Nanobody variants against L-rhamnose 1-epimerase

The starting design is a 122-residue nanobody (VHH): EVQLVESGGGLVQAGGSLRLFCAASGFDFSAHIMAWLRQAPGKRREWVAMINLDSGASYADSVKDRFTISRDNAKNTVSLQMNSLKPEDTAIYFCAANPPFIISIEEGLAHWGQGTQVTVSS

Its target is L-rhamnose 1-epimerase: MRRVAQVIGLRPGKAAEYRELHRAVPGPVLDRLRRSHIANYSIHLLGDRLFSYFEYHGEDLAADLALMADDPATQEWWRLTAPCQRPVDEAGPGAWWASGEQVFLME

Predicted starting complex, target first:
């Protein structure tokens, strides 16, 4: 199992839209996440940044994420959410979300 | 097998224009956000422009109203029209492709070009 924590910025004026979108995430989007072995997925908004956390319980994260990228319901969802987002400077080459290093864990 | 190949860079005088192109192959282009990033000497890499799956575009404040990103899903290309160029636009410009939800896991989900040099002389 992998714990993944990430941050991305919100574009100016997009926080209200982002909150509204997430009041009712479409069921097929949630189903794709479950089928890709993603659990305990949360997104927290603070100021102009979004912080995400999820746990991955599969055997091949890259393959499971590729299945998400091919999913039509997920693609339609991303067409709504991605325009609200802006990578932070800490994001590496090719990264949309910046990954955090786990420095503490209590189970 | 995955390839992103940038072209169109070069030397241009301030106030001039360039159009960058990125040709993509080896992955499902229509299911990826396409982006242009740049890295100037001594600076961190910064995003410049991004284009969503539905062709909705976003720009860094420093280039808005001067740069235009567009995509052609039939040709698997993304382009960046750069107008009113300034010396501070001098950088290596990179094309990148990424699904919108995704972290880079050893670059397995983000695809990168090798970059094309843009030099703006005063």
């Amino acid at each position: 199992m992998r714990r993944v924590a990430q941050v991305i910025g919100l574009r100016p004026g997009k926080a209200a839209e982002y909150r509204e979108l997430h009041r009712a995430v479409p069921g097929p989007v949630l189903d794709r996440l479950r089928r890709s072995h993603i659990a305990n997925y949360s997104i927290h908004l603070l100021g102009d940044r979004l912080f995400s956390y999820f746990e991955y319980h599969g055997e091949d994260l890259a393959a499971d994420l590729a299945l998400m990228a091919d999913d039509p319901a997920t693609q339609e969802w991303w067409r709504l959410t991605a325009p609200c987002q802006r990578p932070v400077d800490e994001a590496g080459p090719g990264a949309w979300w910046a990954s955090g290093e786990q420095v503490f864990l209590m189970e | 097998e995955v390839q992103l190949v940038e072209s169109g860079g070069g030397l241009v005088q301030a106030g001039g224009s360039l159009r960058l192109f990125c040709a993509a192959s080896g992955f499902d282009f229509s299911a990826h956000i396409m982006a242009w990033l740049r890295q100037a000497p001594g600076k961190r890499r910064e995003w410049v422009a991004m284009i969503n799956l539905d062709s909705g575009a976003s720009y860094a404040d420093s280039v808005k109203d001067r740069f235009t990103i567009s995509r052609d899903n039939a040709k698997n290309t993304v382009s960046l029209q750069m107008n009113s160029l300034k010396p501070e636009d001098t950088a290596i410009y990179f094309c990148a492709a990424n699904p919108p939800f995704i972290i880079s896991i050893e670059e397995g989900l983000a695809h990168w070009g090798q970059g094309t040099q843009v030099t703006v002389s005063s």

The binder's CDR3 lays Pro99, Pro100 and Phe101 against a helical patch around target Trp78. Binder Ile33 and Met50 meet target Trp96, while CDR1 and CDR2 also reach target Gln75 and Arg79. Numbering is sequential along each chain and follows no antibody scheme. Every structure and every effect on binding here is computed rather than measured. Each variant is made from, and compared with, the best design so far, called the parent.

1. The swap p.Leu53Ser replaces a CDR2 leucine that rests against target Gln75 and Arg79. Predicted binding is reduced, and the parent stays. The variant cannot be placed reliably, but serine is plausibly too short to cover the aliphatic parts of those side chains.

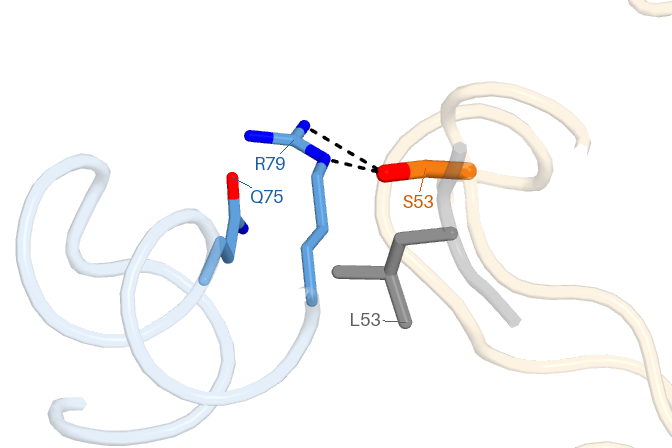
The swap p.Leu53Ser, with the old side chain gray, the new one orange, and target Gln75 and Arg79 blue. Dashes in these pictures mark polar contacts in a single prediction; the description keeps to bonds found in a majority of the models.

2. In CDR3, p.Ile102Phe and p.Ser104Phe alter an isoleucine that grazes target Gln6 and Trp97 and a serine that grazes target Ala95. Predicted binding is essentially unchanged, and neither is kept. Phe102 meets target Leu33, Tyr41, Phe54 and Trp97 and hydrogen-bonds through its backbone to Gln6, while Phe104 covers target Ala95. Binder Asn98 loses its hydrogen bond to target Gly94, possibly offsetting these additions.

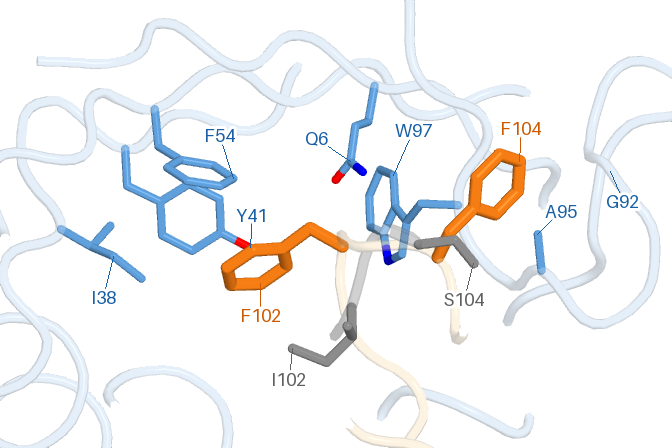
The swaps p.Ile102Phe and p.Ser104Phe with target Gln6, Tyr41, Phe54, Ala95 and Trp97.

3. With p.Ser58Lys, a positive charge replaces a CDR2 serine touching target Arg11. The variant performs about as well in silico and is set aside. Lys58 forms a salt bridge with target Asp89, but the pose shifts and binder Phe101 leaves target Met68, perhaps an even trade.

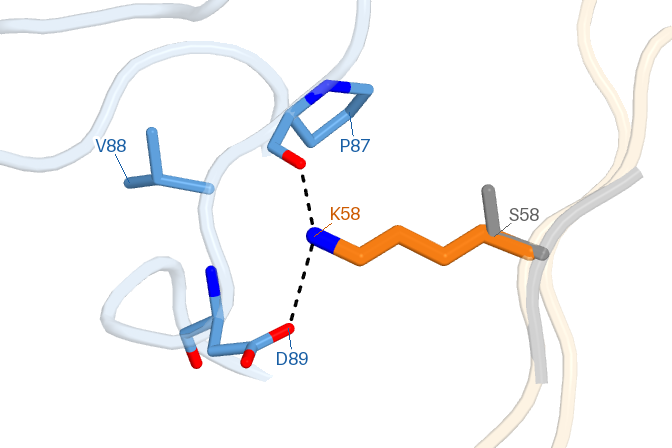
The swap p.Ser58Lys near target Pro87, Val88 and Asp89, with the old binder laid onto the new pose.

4. The swap p.Pro100Phe changes a CDR3 proline seated against target Trp78 and Ala82. It is inferior by the score and is dropped. No dependable pose emerges; proline's compact ring and restricted backbone may be what fits the loop here.

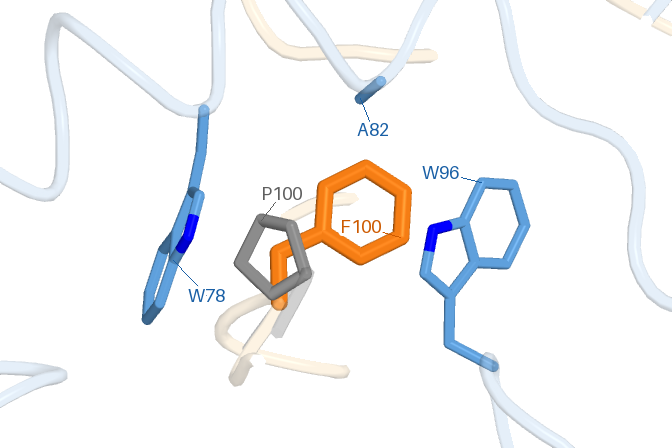
The swap p.Pro100Phe beside target Trp78, Ala82 and Trp96.

5. This variant combines p.Ile33Leu, at a CDR1 contact with target Trp96, and p.Leu109Val, at a CDR3 contact with target Leu65. Expected affinity is about the same, so the parent stands. Both swaps preserve aliphatic character, though the pose is too uncertain to explain the result.

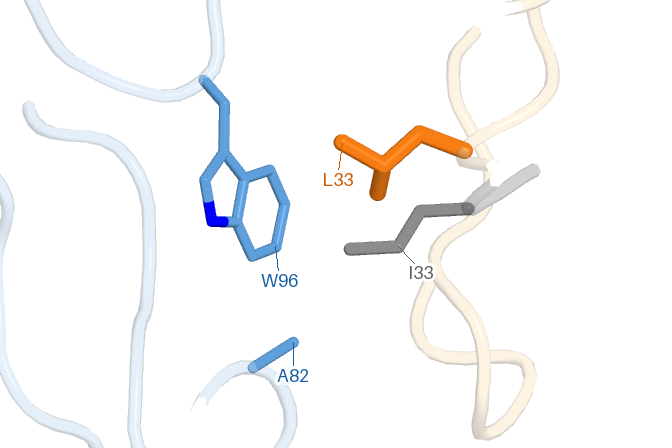
The swap p.Ile33Leu with target Ala82 and Trp96.

6. Together, p.Leu53Glu and p.Pro100Met replace the leucine against target Gln75 and Arg79 and the proline against target Trp78 and Ala82. The pair underperforms in silico and is discarded. Glutamate could in principle pair with Arg79, but no trustworthy pose supports that, and either swap could be responsible.

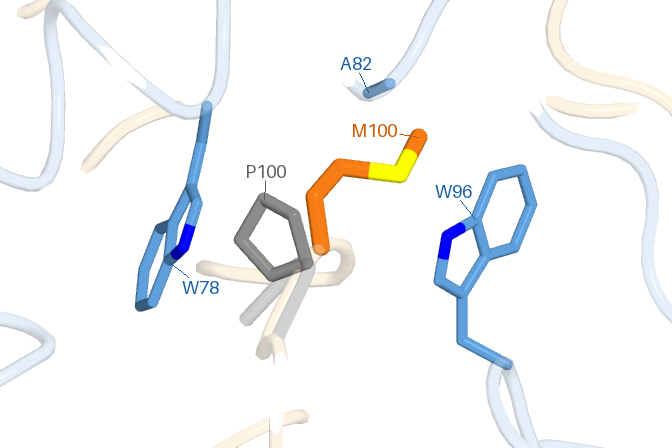
The swap p.Pro100Met with target Trp78, Ala82 and Trp96.

7. Next, p.Pro100Trp changes the same proline beside target Trp78 and Ala82, and p.Ala110Leu enlarges a CDR3 contact with target Gly94. The combination is expected to reduce affinity and is not kept. Its placement is unresolved. Every variant lacking Pro100 has fared worse, suggesting a need for proline or little room for bulk, though only variant 4 isolates the position.

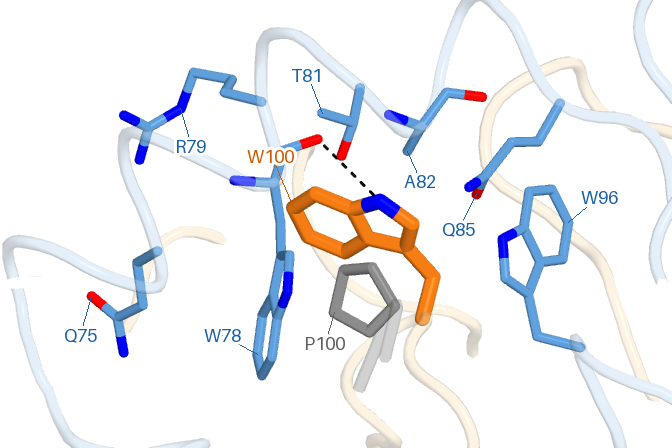
The swap p.Pro100Trp among target Trp78, Arg79, Ala82 and Trp96.

8. The swaps p.Ser58Tyr and p.Ile102Tyr replace the serine beside target Arg11 and the isoleucine that skims target Gln6 and Trp97. Predicted binding is greatly improved, and this variant becomes the parent. Tyr58 hydrogen-bonds to the backbone of target Gln85 and lies against Arg86, Pro87 and Trp96, while Tyr102 meets target Gln6 and Phe54. Elsewhere, binder Asn52 gains a hydrogen bond to the backbone of target Ala82, and binder Glu107 a salt bridge with target Arg2. Tyrosine probably suits the target loop by offering both a broad ring and a hydroxyl, but neither swap is tested alone.

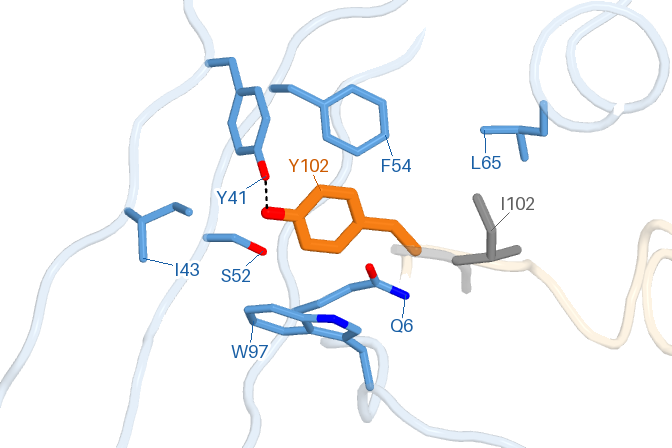
The swap p.Ile102Tyr with target Gln6, Tyr41, Phe54 and Trp97.

9. In p.Leu109Phe, a ring replaces the CDR3 leucine now touching target Ala62 and Leu65. The variant is inferior by the score, so leucine stays. Phe109 contacts target Gly94 instead, and binder Tyr102 loses target Gln6 and Phe54. The larger side chain seems to rearrange the loop.

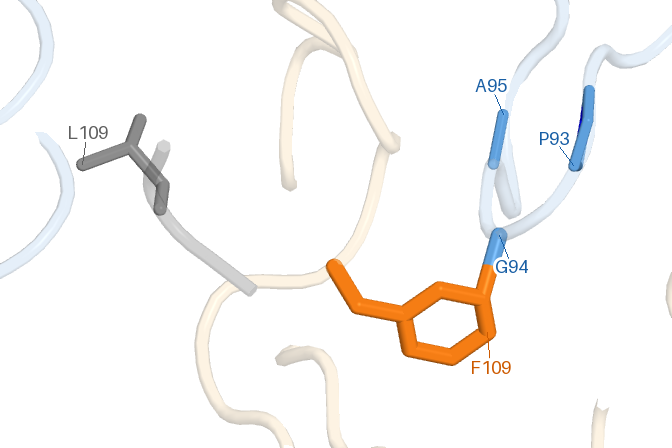
The swap p.Leu109Phe near target Pro93, Gly94 and Ala95, with the old binder superposed on the new pose.

10. Here p.Asp28Thr accompanies p.Asn98Leu. In the parent, CDR1 Asp28 touches target Gln75 and forms a salt bridge with Arg79, and CDR3 Asn98 hydrogen-bonds to the backbone of target Gly94. The variant outperforms the parent in silico, and both swaps carry forward. Thr28 hydrogen-bonds to target Gln75, and Leu98 rests on target Gly94. Burying these less polar side chains may cost less, though their separate shares are unknown.

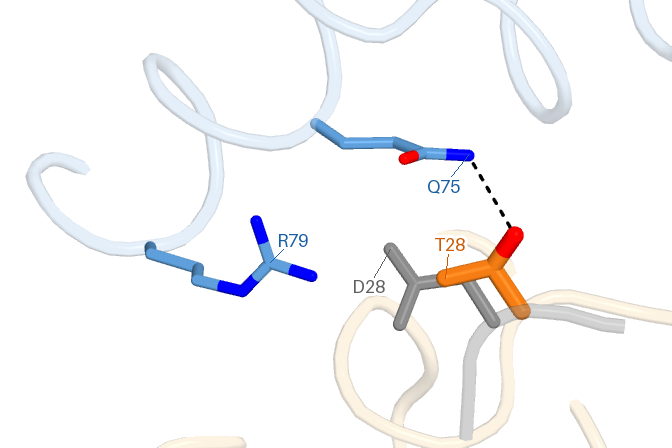
The swap p.Asp28Thr with target Gln75 and Arg79.

11. The swap p.Gly56Ser adds a side chain where CDR2 only brushes target Arg11. Predicted binding is effectively unchanged, and glycine remains. Serine makes the same marginal contact, suggesting that this position contributes little.

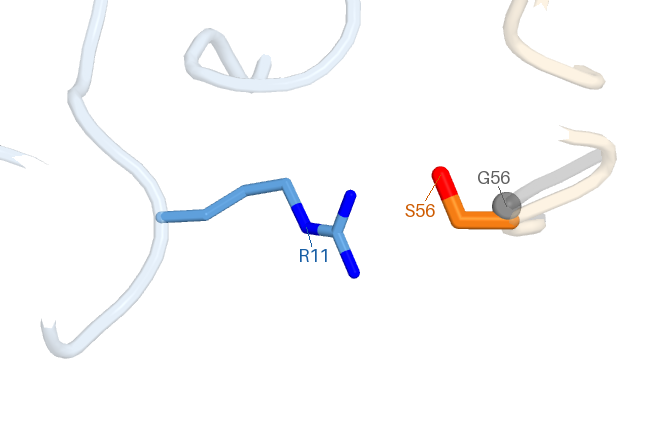
The swap p.Gly56Ser beside target Arg11.

12. With p.Tyr102Ser, CDR3 gives up a ring that touches target Leu61 in this parent's model. The two designs are roughly level by the score, and tyrosine is retained. Ser102 hydrogen-bonds through its backbone to target Gln6. The ring appears dispensable, which hints, without proof, that Tyr58 matters more in variant 8.

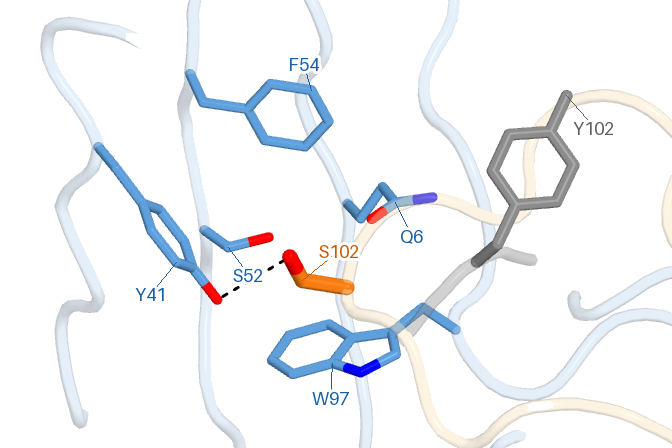
The swap p.Tyr102Ser near target Gln6, Tyr41 and Phe54, with the old binder laid onto the new pose.

13. The swap p.Ile103Ser shortens a CDR3 residue lying against target Gln6. It is expected to enhance affinity and joins the parent. Ser103 hydrogen-bonds to the backbone of target Gly94; binder Ile105 gains contact with that glycine as binder Trp112 loses it. A small hydroxyl-bearing side chain likely suits the accessible backbone of this target loop.

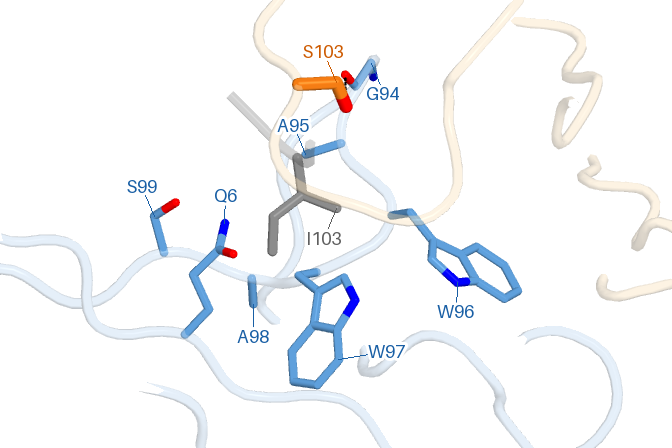
The swap p.Ile103Ser with target Gln6, Gly94, Ala95 and Trp96.

14. The pair p.Met50Val and p.Ser103Arg replaces the CDR2 methionine against target Pro87 and Trp96 and the serine bonded to target Gly94. Predicted binding is sharply reduced, and both are rejected. In a shifted pose, Val50 meets target Pro93, Arg103 sits near target Arg2, and binder Asn52 loses its bond to target Ala82. Charge repulsion and lost hydrophobic contact may both contribute.

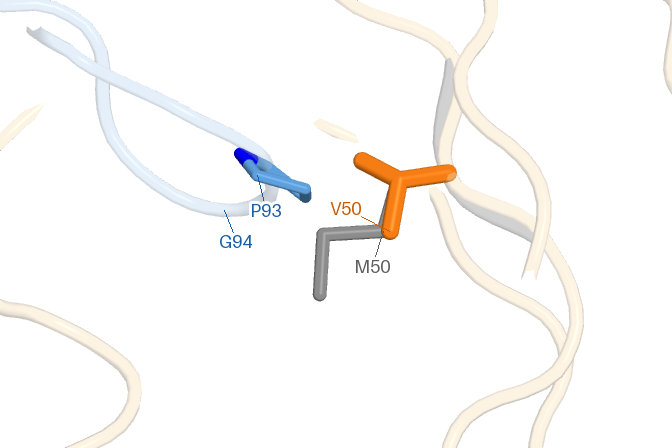
The swap p.Met50Val near target Pro93 and Gly94, with the old binder superposed on the new pose.

15. In CDR1, p.Ala31Trp enlarges an alanine touching target Gln75. The variant underperforms in silico, leaving the parent in place. Trp31 spreads over target Ala69, Gln75, Trp78 and Arg79, but binder Thr28 loses target Gln75 and binder Leu53 loses target Trp78. The indole apparently displaces contacts worth more than its own.

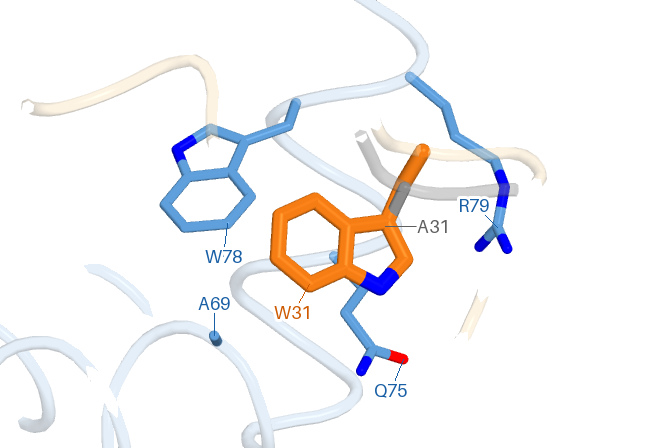
The swap p.Ala31Trp with target Ala69, Gln75, Trp78 and Arg79.

16. This variant joins p.Ser30Asp to p.Phe101Val. CDR1 Ser30 hydrogen-bonds to target Arg79, and CDR3 Phe101 nestles among target Ile38, Tyr41, Phe54, Leu65, Met68 and Trp78. The pair is inferior by the score and is not adopted. Asp30 forms a salt bridge with target Arg79, but Val101 reaches only target Trp78, and binder Tyr102 loses target Arg2 and Leu61. Emptying the hydrophobic pocket probably outweighs the new charge pair, although the swaps are not separated.

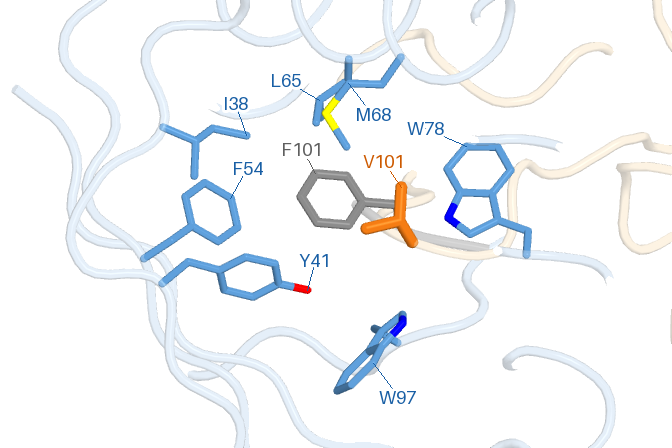
The swap p.Phe101Val among target Ile38, Tyr41, Phe54, Leu65, Met68 and Trp78.

The best design overall is variant 13, which is far superior to the start by the score and has a confidently modelled interface. It carries p.Asp28Thr, p.Ser58Tyr, p.Asn98Leu, p.Ile102Tyr and p.Ile103Ser.

Its sequence is: EVQLVESGGGLVQAGGSLRLFCAASGFTFSAHIMAWLRQAPGKRREWVAMINLDSGAYYADSVKDRFTISRDNAKNTVSLQMNSLKPEDTAIYFCAALPPFYSSIEEGLAHWGQGTQVTVSS

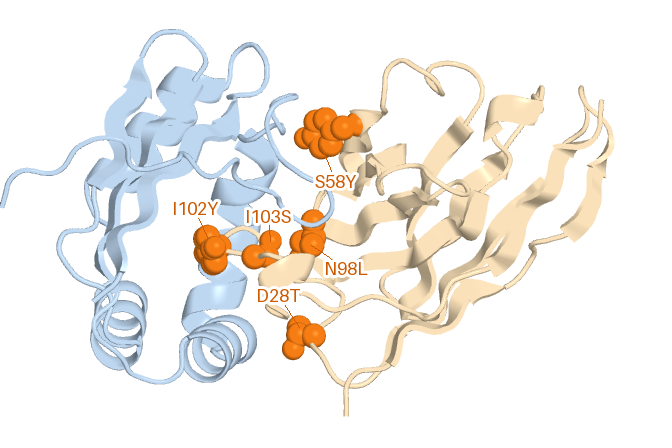
The whole final complex, with the target pale blue, the binder pale orange, and side chains that differ from the start as orange spheres.

Against this target, the predictions favor a binder that covers two hydrophobic areas. Binder Phe101 fills the pocket lined by target Tyr41, Phe54, Leu65 and Trp78, with compact binder Pro100 and aliphatic Leu53 on the adjoining helical surface. Binder Met50 and Tyr58 cover target Pro87 and Trp96, the tyrosine also bonding to the target backbone. Around these, the models favor small hydroxyl-bearing residues: Ser103 for the backbone of target Gly94, and Thr28, introduced together with Leu98, for target Gln75. Binder position 102 tolerates both large and small side chains, and position 56 accepts glycine or serine.

The predictions disfavor bulky rings at binder positions 31, 100 and 109, and serine in place of Leu53. Paired swaps also caution, less directly, against shrinking binder Met50 or Phe101 and against a positive charge near target Arg2. An added contact or salt bridge brings no assured gain in predicted affinity when it disturbs the contacts around it.